# Substitutions in a nanobody against a DUF5615 domain-containing protein

The target is a bacterial DUF5615 domain-containing protein: MNFFLDENFPKSAERYLVSKGHTVSDIRGSSNEGIDDLQIFRLAQEKKATFLTTDRDFFHTIPHLFPEHYGIVVIALRQPNRHAILSRLSWLVEHCKSQALFGKAYLLRESTYKVYPVD

The starting binder is a nanobody: EVQLVESGGGLVKPGGSLRLSCAASGFDTAYNINAWFRQAPGKEREFVSAIRWFASIQYVDSVKGRFTISRDNAKNSLYLQMNSLRAEDTAVYYCAAPSPEPSDFHFLIYWGQGTLVTVSS

Computed backbone of the complex, before any changes:
Amino acid sequence: MNFFLDENFPKSAERYLVSKGHTVSDIRGSSNEGIDDLQIFRLAQEKKATFLTTDRDFFHTIPHLFPEHYGIVVIALRQPNRHAILSRLSWLVEHCKSQALFGKAYLLRESTYKVYPVD
Amino acid sequence: EVQLVESGGGLVKPGGSLRLSCAASGFDTAYNINAWFRQAPGKEREFVSAIRWFASIQYVDSVKGRFTISRDNAKNSLYLQMNSLRAEDTAVYYCAAPSPEPSDFHFLIYWGQGTLVTVSS
């Protein structure tokens, strides 16, 4: 899979995803550094990449306004930390091993998830 | 310049009705997804309803049968008819639209400033 990290997503997620054979993009250290999350999402679509973010509002708004996309994964924990976010990302990667993320948005909490649209 | 302006909010008793309007200028809403969202104090923004040209109308489950979305293309306006209002419908209501060109991949979202709906005894 091809992933794009928002600026606040743990940078160690790149090493994890690459170790699993995935492609990862990140704007940190580029000329696009500091742009808002919607513009990062736009760049992700240009690269046909699944967007990774911790912004819960993204799950509640973007899939209703942009139903065609290359996947959105929101990890919004009550007690966020790098290890916990990576643990949930690992769960997602294994959960979606045989599934396409095109047009699917996931909201991951510590032990639960939601998906939109619901099948 | 693109602008979305909501109106029609106010104070109403439970069981009452309000009609929200969203006037658009600077782009043609007829060929785009147009949506209502709401945000109650201390809560996350919530999808309410969407309408698109020749597309299905969608509602969040909690408002189905009570709210009706519509569009007047001649006035370039979006409406939300809210009936049987409940205390939990209290929120600031926003209209929203993505960028006006379907082939334009800017992924811009235009938001109105919001109109407050208060449902209270």
């Amino acid at each position: 899979m091809n992933f794009f990290l928002d600026e606040n997503f743990p940078k160690s997620a790149e090493r994890y995803l690459v170790s699993k054979g995935h492609t990862v993009s990140d704007i940190r250290g580029s000329s696009n550094e500091g742009i808002d999350d919607l513009q990062i999402f736009r760049l992700a679509q240009e690269k046909k990449a699944t967007f990774l973010t911790t912004d819960r509002d993204f799950f509640h708004t973007i899939p209703h306004l942009f139903p065609e996309h290359y996947g959105i994964v929101v990890i919004a924990l009550r007690q966020p930390n790098r290890h916990a976010i990576l643990s949930r990302l690992s769960w997602l990667v294994e959960h979606c091993k045989s599934q396409a993320l095109f047009g699917k948005a996931y909201l991951l909490r510590e032990s639960t998830y939601k998906v939109y649209p619901v099948d | 310049e693109v602008q979305l302006v909501e109106s029609g909010g106010g104070l109403v008793k439970p069981g009452g009705s309000l009609r929200l309007s969203c006037a658009a200028s600077g782009f043609d809403t007829a060929y785009n997804i147009n949506a209502w969202f709401r945000q109650a104090p201390g809560k996350e923004r919530e999808f309410v309803s969407a309408i698109r040209w020749f597309a299905s109308i969608q509602y969040v489950d909690s408002v189905k049968g009570r709210f009706t979305i519509s569009r007047d293309n001649a006035k370039n306006s979006l409406y939300l008819q809210m009936n049987s209002l409940r205390a939990e419908d209290t929120a600031v209501y926003y209209c929203a639209a993505p960028s006006p060109e379907p082939s334009d991949f800017h992924f811009l979202i235009y938001w109105g400033q919001g109109t407050l709906v208060t449902v209270s005894s």

The site is mostly helical, with a hydrophobic patch formed by target Leu38, Phe41, Leu65 and Phe66. The binder covers it with Ala96, Pro98, Phe107 and Ile109 of CDR3. Alongside, framework Phe37, Phe47 and Trp111 lie against target Thr61, His64 and Leu65, while framework Glu44 and Arg45 form salt bridges with target Arg56 and Asp57, respectively.

Numbering is sequential along each chain and follows no antibody scheme. All structures and effects on binding are computed, so they are plausible guesses rather than measurements. Each variant is made from the best design so far, the parent sequence.

## I33T and I109L

Binder Ile33 rests on target Pro67, and binder Ile109 on target Leu38, Leu65 and Phe66. Assuming the binder acquires I33T and I109L, the complex is predicted to be far less stable, so the parent stays. No reliable pose emerges. Either change could loosen a hydrophobic contact, threonine by being small and polar, leucine by branching differently.

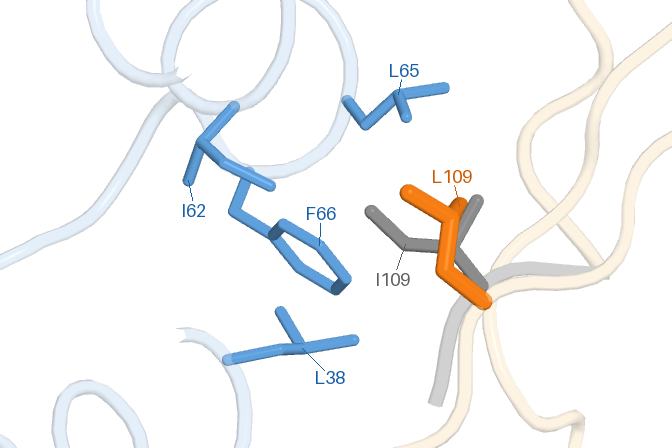
I109L beside target Leu38, Ile62, Leu65 and Phe66, with the old side chain gray, the new one orange and the target's residues blue. These views use one predicted model apiece and draw its polar contacts as dashes; a bond that most other predictions lack is treated as absent in the text.

## Q58S, A96L, F105V and L108F

Binder Gln58 in CDR2 grazes target Tyr116, while in CDR3 Ala96 brushes target Leu65, Phe105 target Arg42, and Leu108 target Leu38 and Phe66. With these substitutions in place, predicted engagement is far worse than the parent's, and none is kept. The binder cannot be placed with confidence; perhaps leucine crowds the space beside target Leu65.

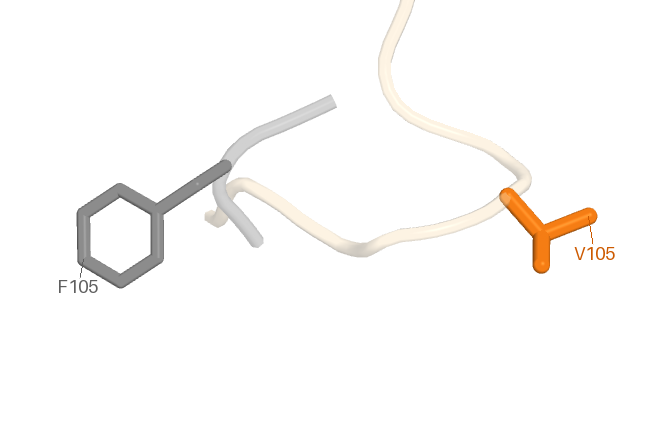
F105V superposed on the parent pose, with no target residue near enough to draw.

## P98N, F105Y, F107L and I109F

Binder Pro98 sits on target Phe66, and binder Phe105 skims target Arg42. Binder Phe107 and Ile109 together cover the hydrophobic patch. For this variant, predicted affinity falls sharply, and the parent stands. The pose is uncertain, though a polar amide at 98 or a bulky ring at 109 could plausibly spoil the fit.

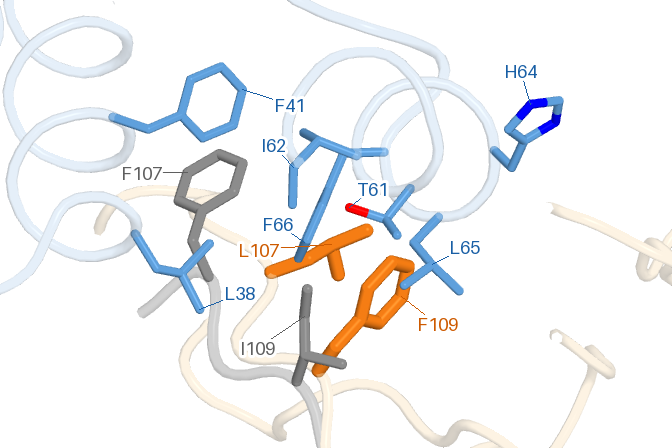
F107L and I109F superposed on the parent pose, near target Leu38, Phe41, Leu65 and Phe66.

## A35V and P98M

Ala35 in CDR1 lightly touches target Leu65, next to where binder Pro98 meets target Phe66. This variant is predicted to perform far worse than the parent and is dropped. It has no dependable pose. Both side chains grow, which suggests that room is limited here, even for hydrophobic groups.

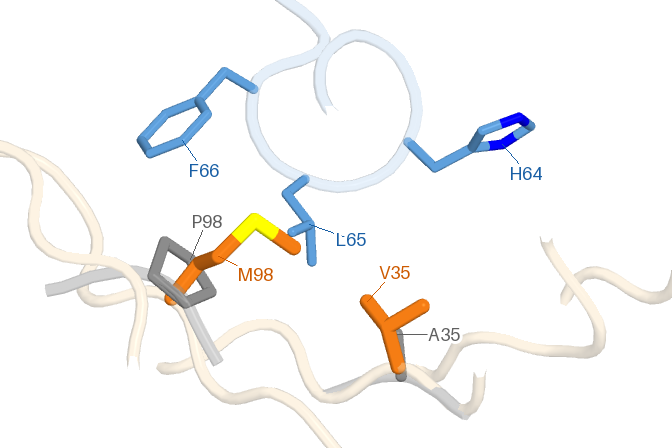
P98M and A35V superposed on the parent pose, near target His64, Leu65 and Phe66.

## S103R and F107L

Binder Ser103 has no steady partner, whereas binder Phe107 lies against target Leu38, Phe41, Arg42 and Phe66. The predicted effect on binding is favorable, and this variant becomes the parent sequence.

Binder Leu107 keeps those neighbors and adds a backbone hydrogen bond to target Gln39, and the backbone of binder Phe105 gains one to target Arg42. Binder Arg103 makes no steady contact. The smaller leucine may let the loop settle against the helix, although the two substitutions are not separated. Evidently the earlier variant containing F107L says little about that substitution alone.

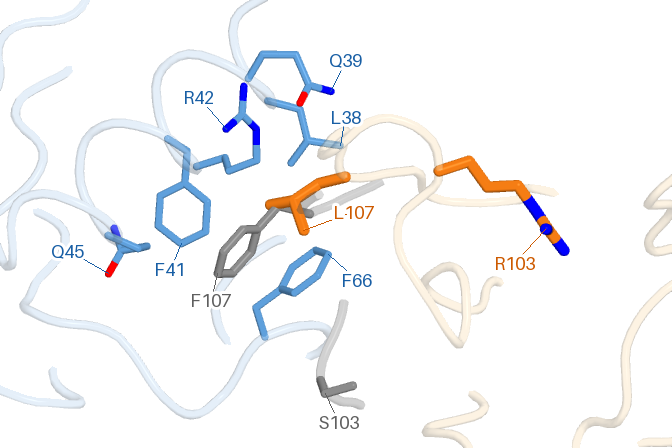
F107L and S103R with target Leu38, Gln39, Phe41, Arg42, Gln45 and Phe66.

## I33L, F105M, L107I and L108W

Binder Ile33 meets target Pro67, binder Phe105 and Leu107 supply the new backbone hydrogen bonds, and binder Leu108 skirts the patch. If the binder takes these substitutions, the complex is expected to be much less stable, so the parent remains. No convincing pose results. All the replacements are hydrophobic, so shape probably matters as well as greasiness.

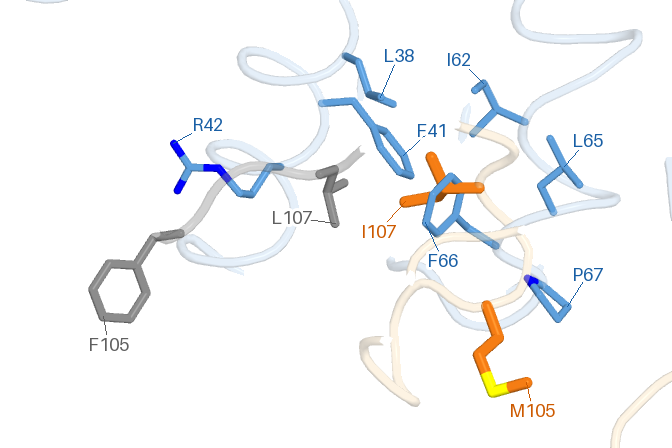
L107I and F105M superposed on the parent pose, near target Leu38, Phe41, Arg42 and Phe66.

## S99R, H106Y and I109L

In CDR3, Ser99 has no steady contact, His106 leans on target Gln39, and Ile109 spans target Leu38, Leu65 and Phe66. With these changes in place, modelled engagement is worse, and the parent is retained.

Binder Leu109 misses target Phe66, binder Arg99 and Tyr106 make only glancing contacts, and binder Ile33 leaves target Pro67. The lost packing seems to outweigh a new hydrogen bond from binder Arg52 to the backbone of target His64.

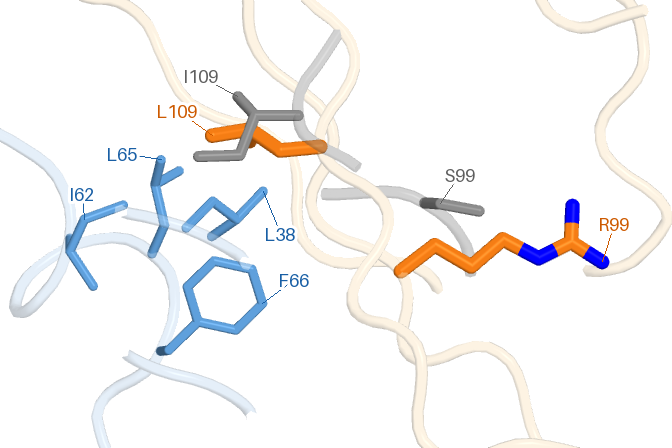
I109L and S99R with target Leu38, Ile62, Leu65 and Phe66.

## I33Y, R52V and H106S

Binder Ile33 and, faintly, Arg52 touch target Pro67, while binder His106 contacts target Gln39. Computed affinity drops steeply for this variant, which is set aside. Without a trustworthy pose the cause is unclear, though tyrosine may be too large at 33.

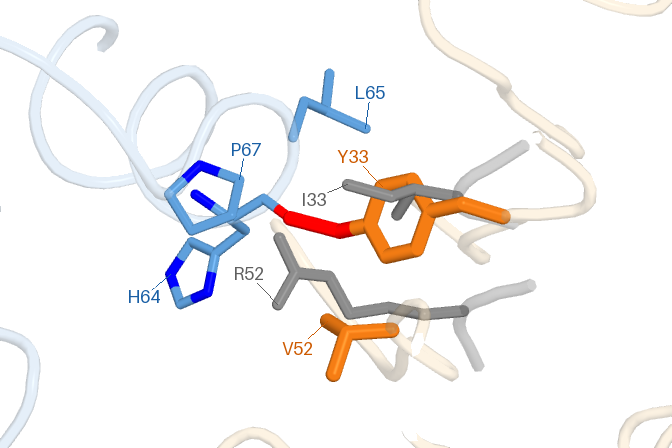
I33Y and R52V with target His64, Leu65 and Pro67.

## R52E, H106R and L107T

Binder Arg52 brushes target Pro67, and binder His106 and Leu107 both engage target Gln39, with the leucine also on the patch. The variant fares far worse than the parent in prediction and is discarded. Its placement is unresolved. Threonine would probably cover the patch poorly, but the charge changes may also contribute.

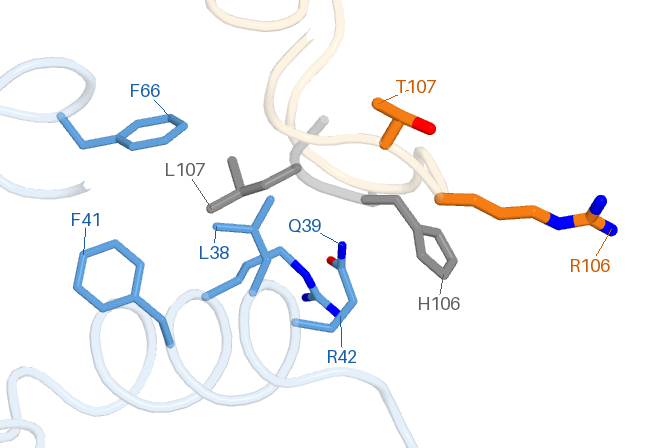
L107T and H106R superposed on the parent pose, near target Leu38, Gln39, Phe41, Arg42 and Phe66.

## I33R, A96E, F105I and I109V

Binder Ile33, Ala96 and Ile109 lie along target Leu65 to Pro67, and the backbone of binder Phe105 bonds to target Arg42. The computed effect on binding is strongly unfavorable, leaving the parent unchanged. No pose is well supported. Putting charges against a nonpolar surface, where they must shed water, is a likely cost.

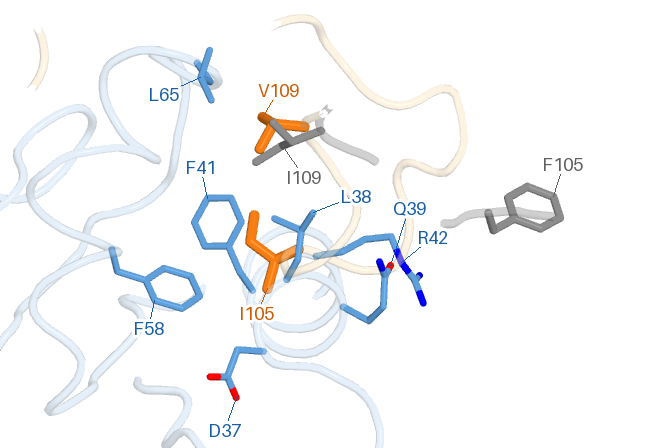
I109V and F105I superposed on the parent pose, near target Leu38, Gln39, Phe41, Arg42 and Leu65.

## R103Y, H106R, L108S and I109L

Binder Arg103 has no steady partner, binder His106 meets target Gln39, and binder Leu108 borders the patch that Ile109 covers. Given these substitutions, the modelled complex is far less stable, and the parent is kept. There is no reliable pose to explain why, although H106R and I109L both recur from other poorer variants.

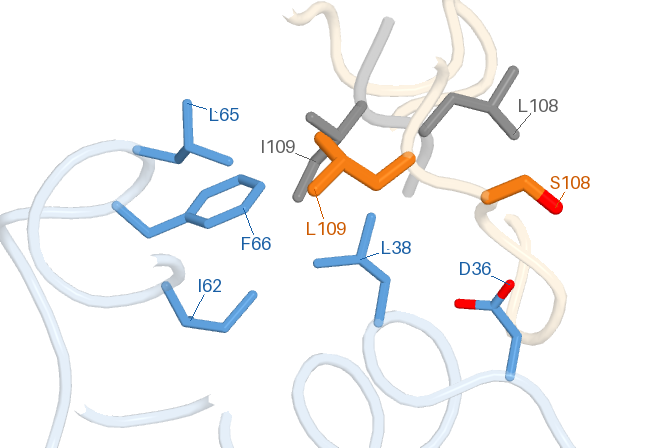
I109L and L108S with target Asp36, Leu38, Ile62, Leu65 and Phe66.

## Q58R, P98A and H106Y

In this parent, binder Gln58 hydrogen-bonds to target Tyr116, while binder Pro98 and His106 rest on target Phe66 and Gln39, respectively. With these substitutions in place, the target is predicted to be better engaged, and all three are carried forward.

Binder Arg58 bonds to both target Tyr116 and the backbone of target His64. Binder Ala98 reaches target Leu65 as well as Phe66, binder Tyr106 stays on target Gln39, and binder Ile33 shifts from target Pro67 to Leu65. Alanine may allow closer seating, consistent with the poorer variants carrying asparagine or methionine there.

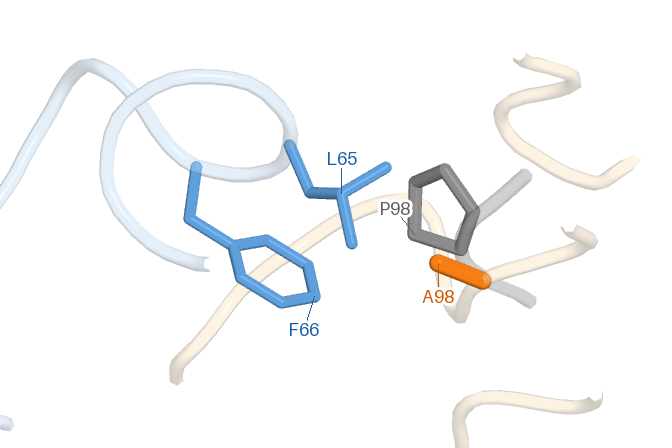
P98A with target Leu65 and Phe66.

## R58N and D104T

Binder Arg58 holds target His64 and Tyr116, and binder Asp104 just reaches target Arg42. For this variant, predicted affinity stays about level, and the parent continues. Neither new residue makes a steady contact, so the arginine's hydrogen bonds look dispensable, perhaps because water serves about as well.

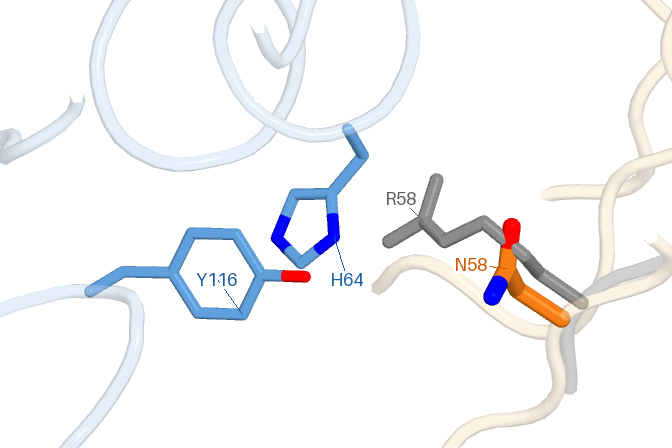
R58N with target His64 and Tyr116.

## R58S, R103N and Y106S

Binder Arg58 makes those same bonds, binder Arg103 now lies against target Gln45, and binder Tyr106 against target Gln39. This variant is expected to bind less well than the parent and is not adopted.

Binder Ser58 and Asn103 lack steady contacts, binder Ser106 only grazes target Arg42, and framework Phe37 loses target His64. Since losing the arginine at 58 appears tolerable, reduced packing at 103 or 106 is the likelier cause.

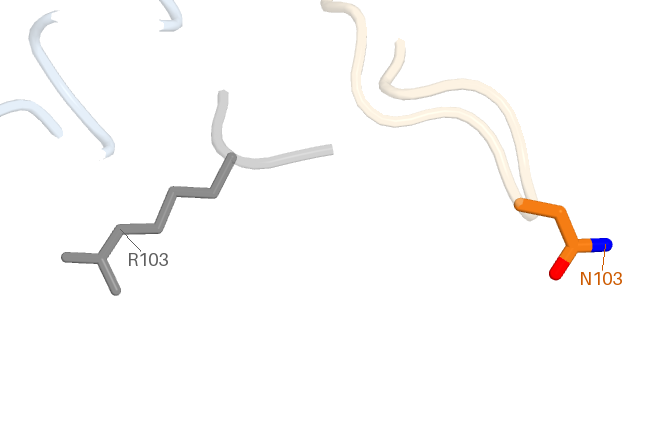
R103N with the parent superposed on the variant's pose and no target residue near enough to draw.

## N32Y, F54D, S99R and P100K

Binder Asn32 in CDR1, Phe54 in CDR2 and Pro100 in CDR3 have no steady contacts, while binder Ser99 skims target Phe66. The prediction for binding is favorable, making this variant the parent sequence.

Binder Arg99 and Lys100 only brush target Phe66, and binder Tyr32 and Asp54 find no steady partner. These contacts do not explain the gain; altered loop conformation is one possibility.

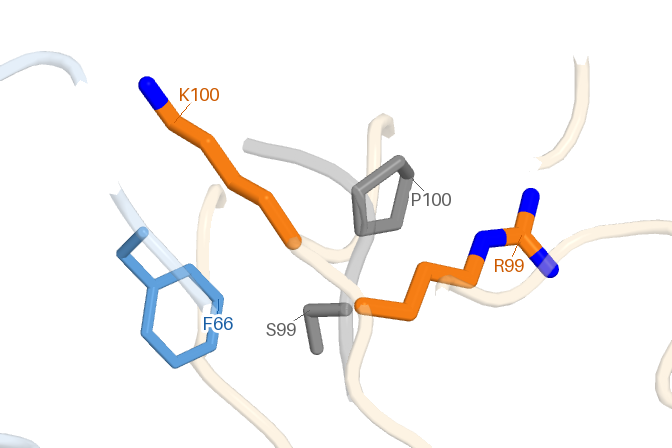
S99R and P100K with target Phe66.

## K100I, D104E, Y106Q and L107D

Binder Lys100 and Asp104 lightly touch target Phe66 and Arg42, respectively. Binder Tyr106 rests on target Gln39, and binder Leu107 on the patch. Should the binder acquire these substitutions, the complex is predicted to be less stable, so the parent stays.

Binder Asp107 loses the patch and the backbone hydrogen bond and, like binder Gln106, merely grazes target Gln39. Binder Ile100 and Glu104 have no steady contacts. Binder Leu108 now packs against target Leu38 and Arg42, apparently without making up for the leucine lost next door.

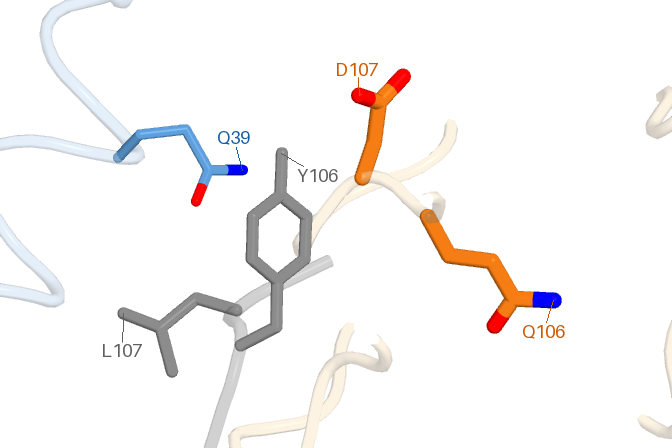
L107D and Y106Q near target Gln39, with the parent superposed on the variant's pose.

## The resulting design and what the target wants

The best design carries N32Y, F54D, Q58R, P98A, S99R, P100K, S103R, H106Y and F107L: EVQLVESGGGLVKPGGSLRLSCAASGFDTAYYINAWFRQAPGKEREFVSAIRWDASIRYVDSVKGRFTISRDNAKNSLYLQMNSLRAEDTAVYYCAAARKEPRDFYLLIYWGQGTLVTVSS

It is predicted to bind far better than the starting nanobody, with moderate confidence in the interface.

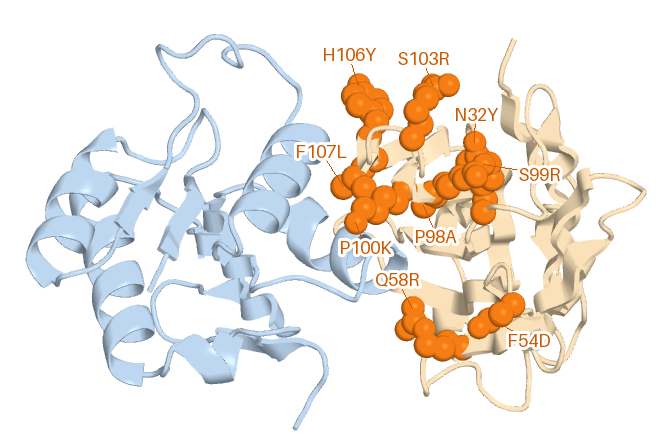
The whole final complex, target pale blue and binder pale orange, with side chains that differ from the start as orange spheres.

The predictions favor compact, nonpolar CDR3 side chains over target Leu38, Phe41, Leu65 and Phe66: alanine at binder position 98, leucine at 107 and isoleucine at 109. At the rim, target Gln39 takes the ring of binder Tyr106 and a backbone hydrogen bond from binder Leu107. The hydrogen bonds of binder Arg58 appear optional.

The framework supplies the rest, with aromatic Phe37, Phe47 and Trp111 around target Thr61, His64 and Leu65. Binder Glu44 lies against target Arg56 and His60, and binder Arg45 pairs with target Asp57. No variant tests these framework positions.

The predictions argue against polar or charged residues at binder position 107, extra bulk at 35, 96 or 98, and replacing binder Ile33, Phe105, Leu108 or Ile109, even conservatively. Because every variant combines substitutions, each of these preferences remains an inference.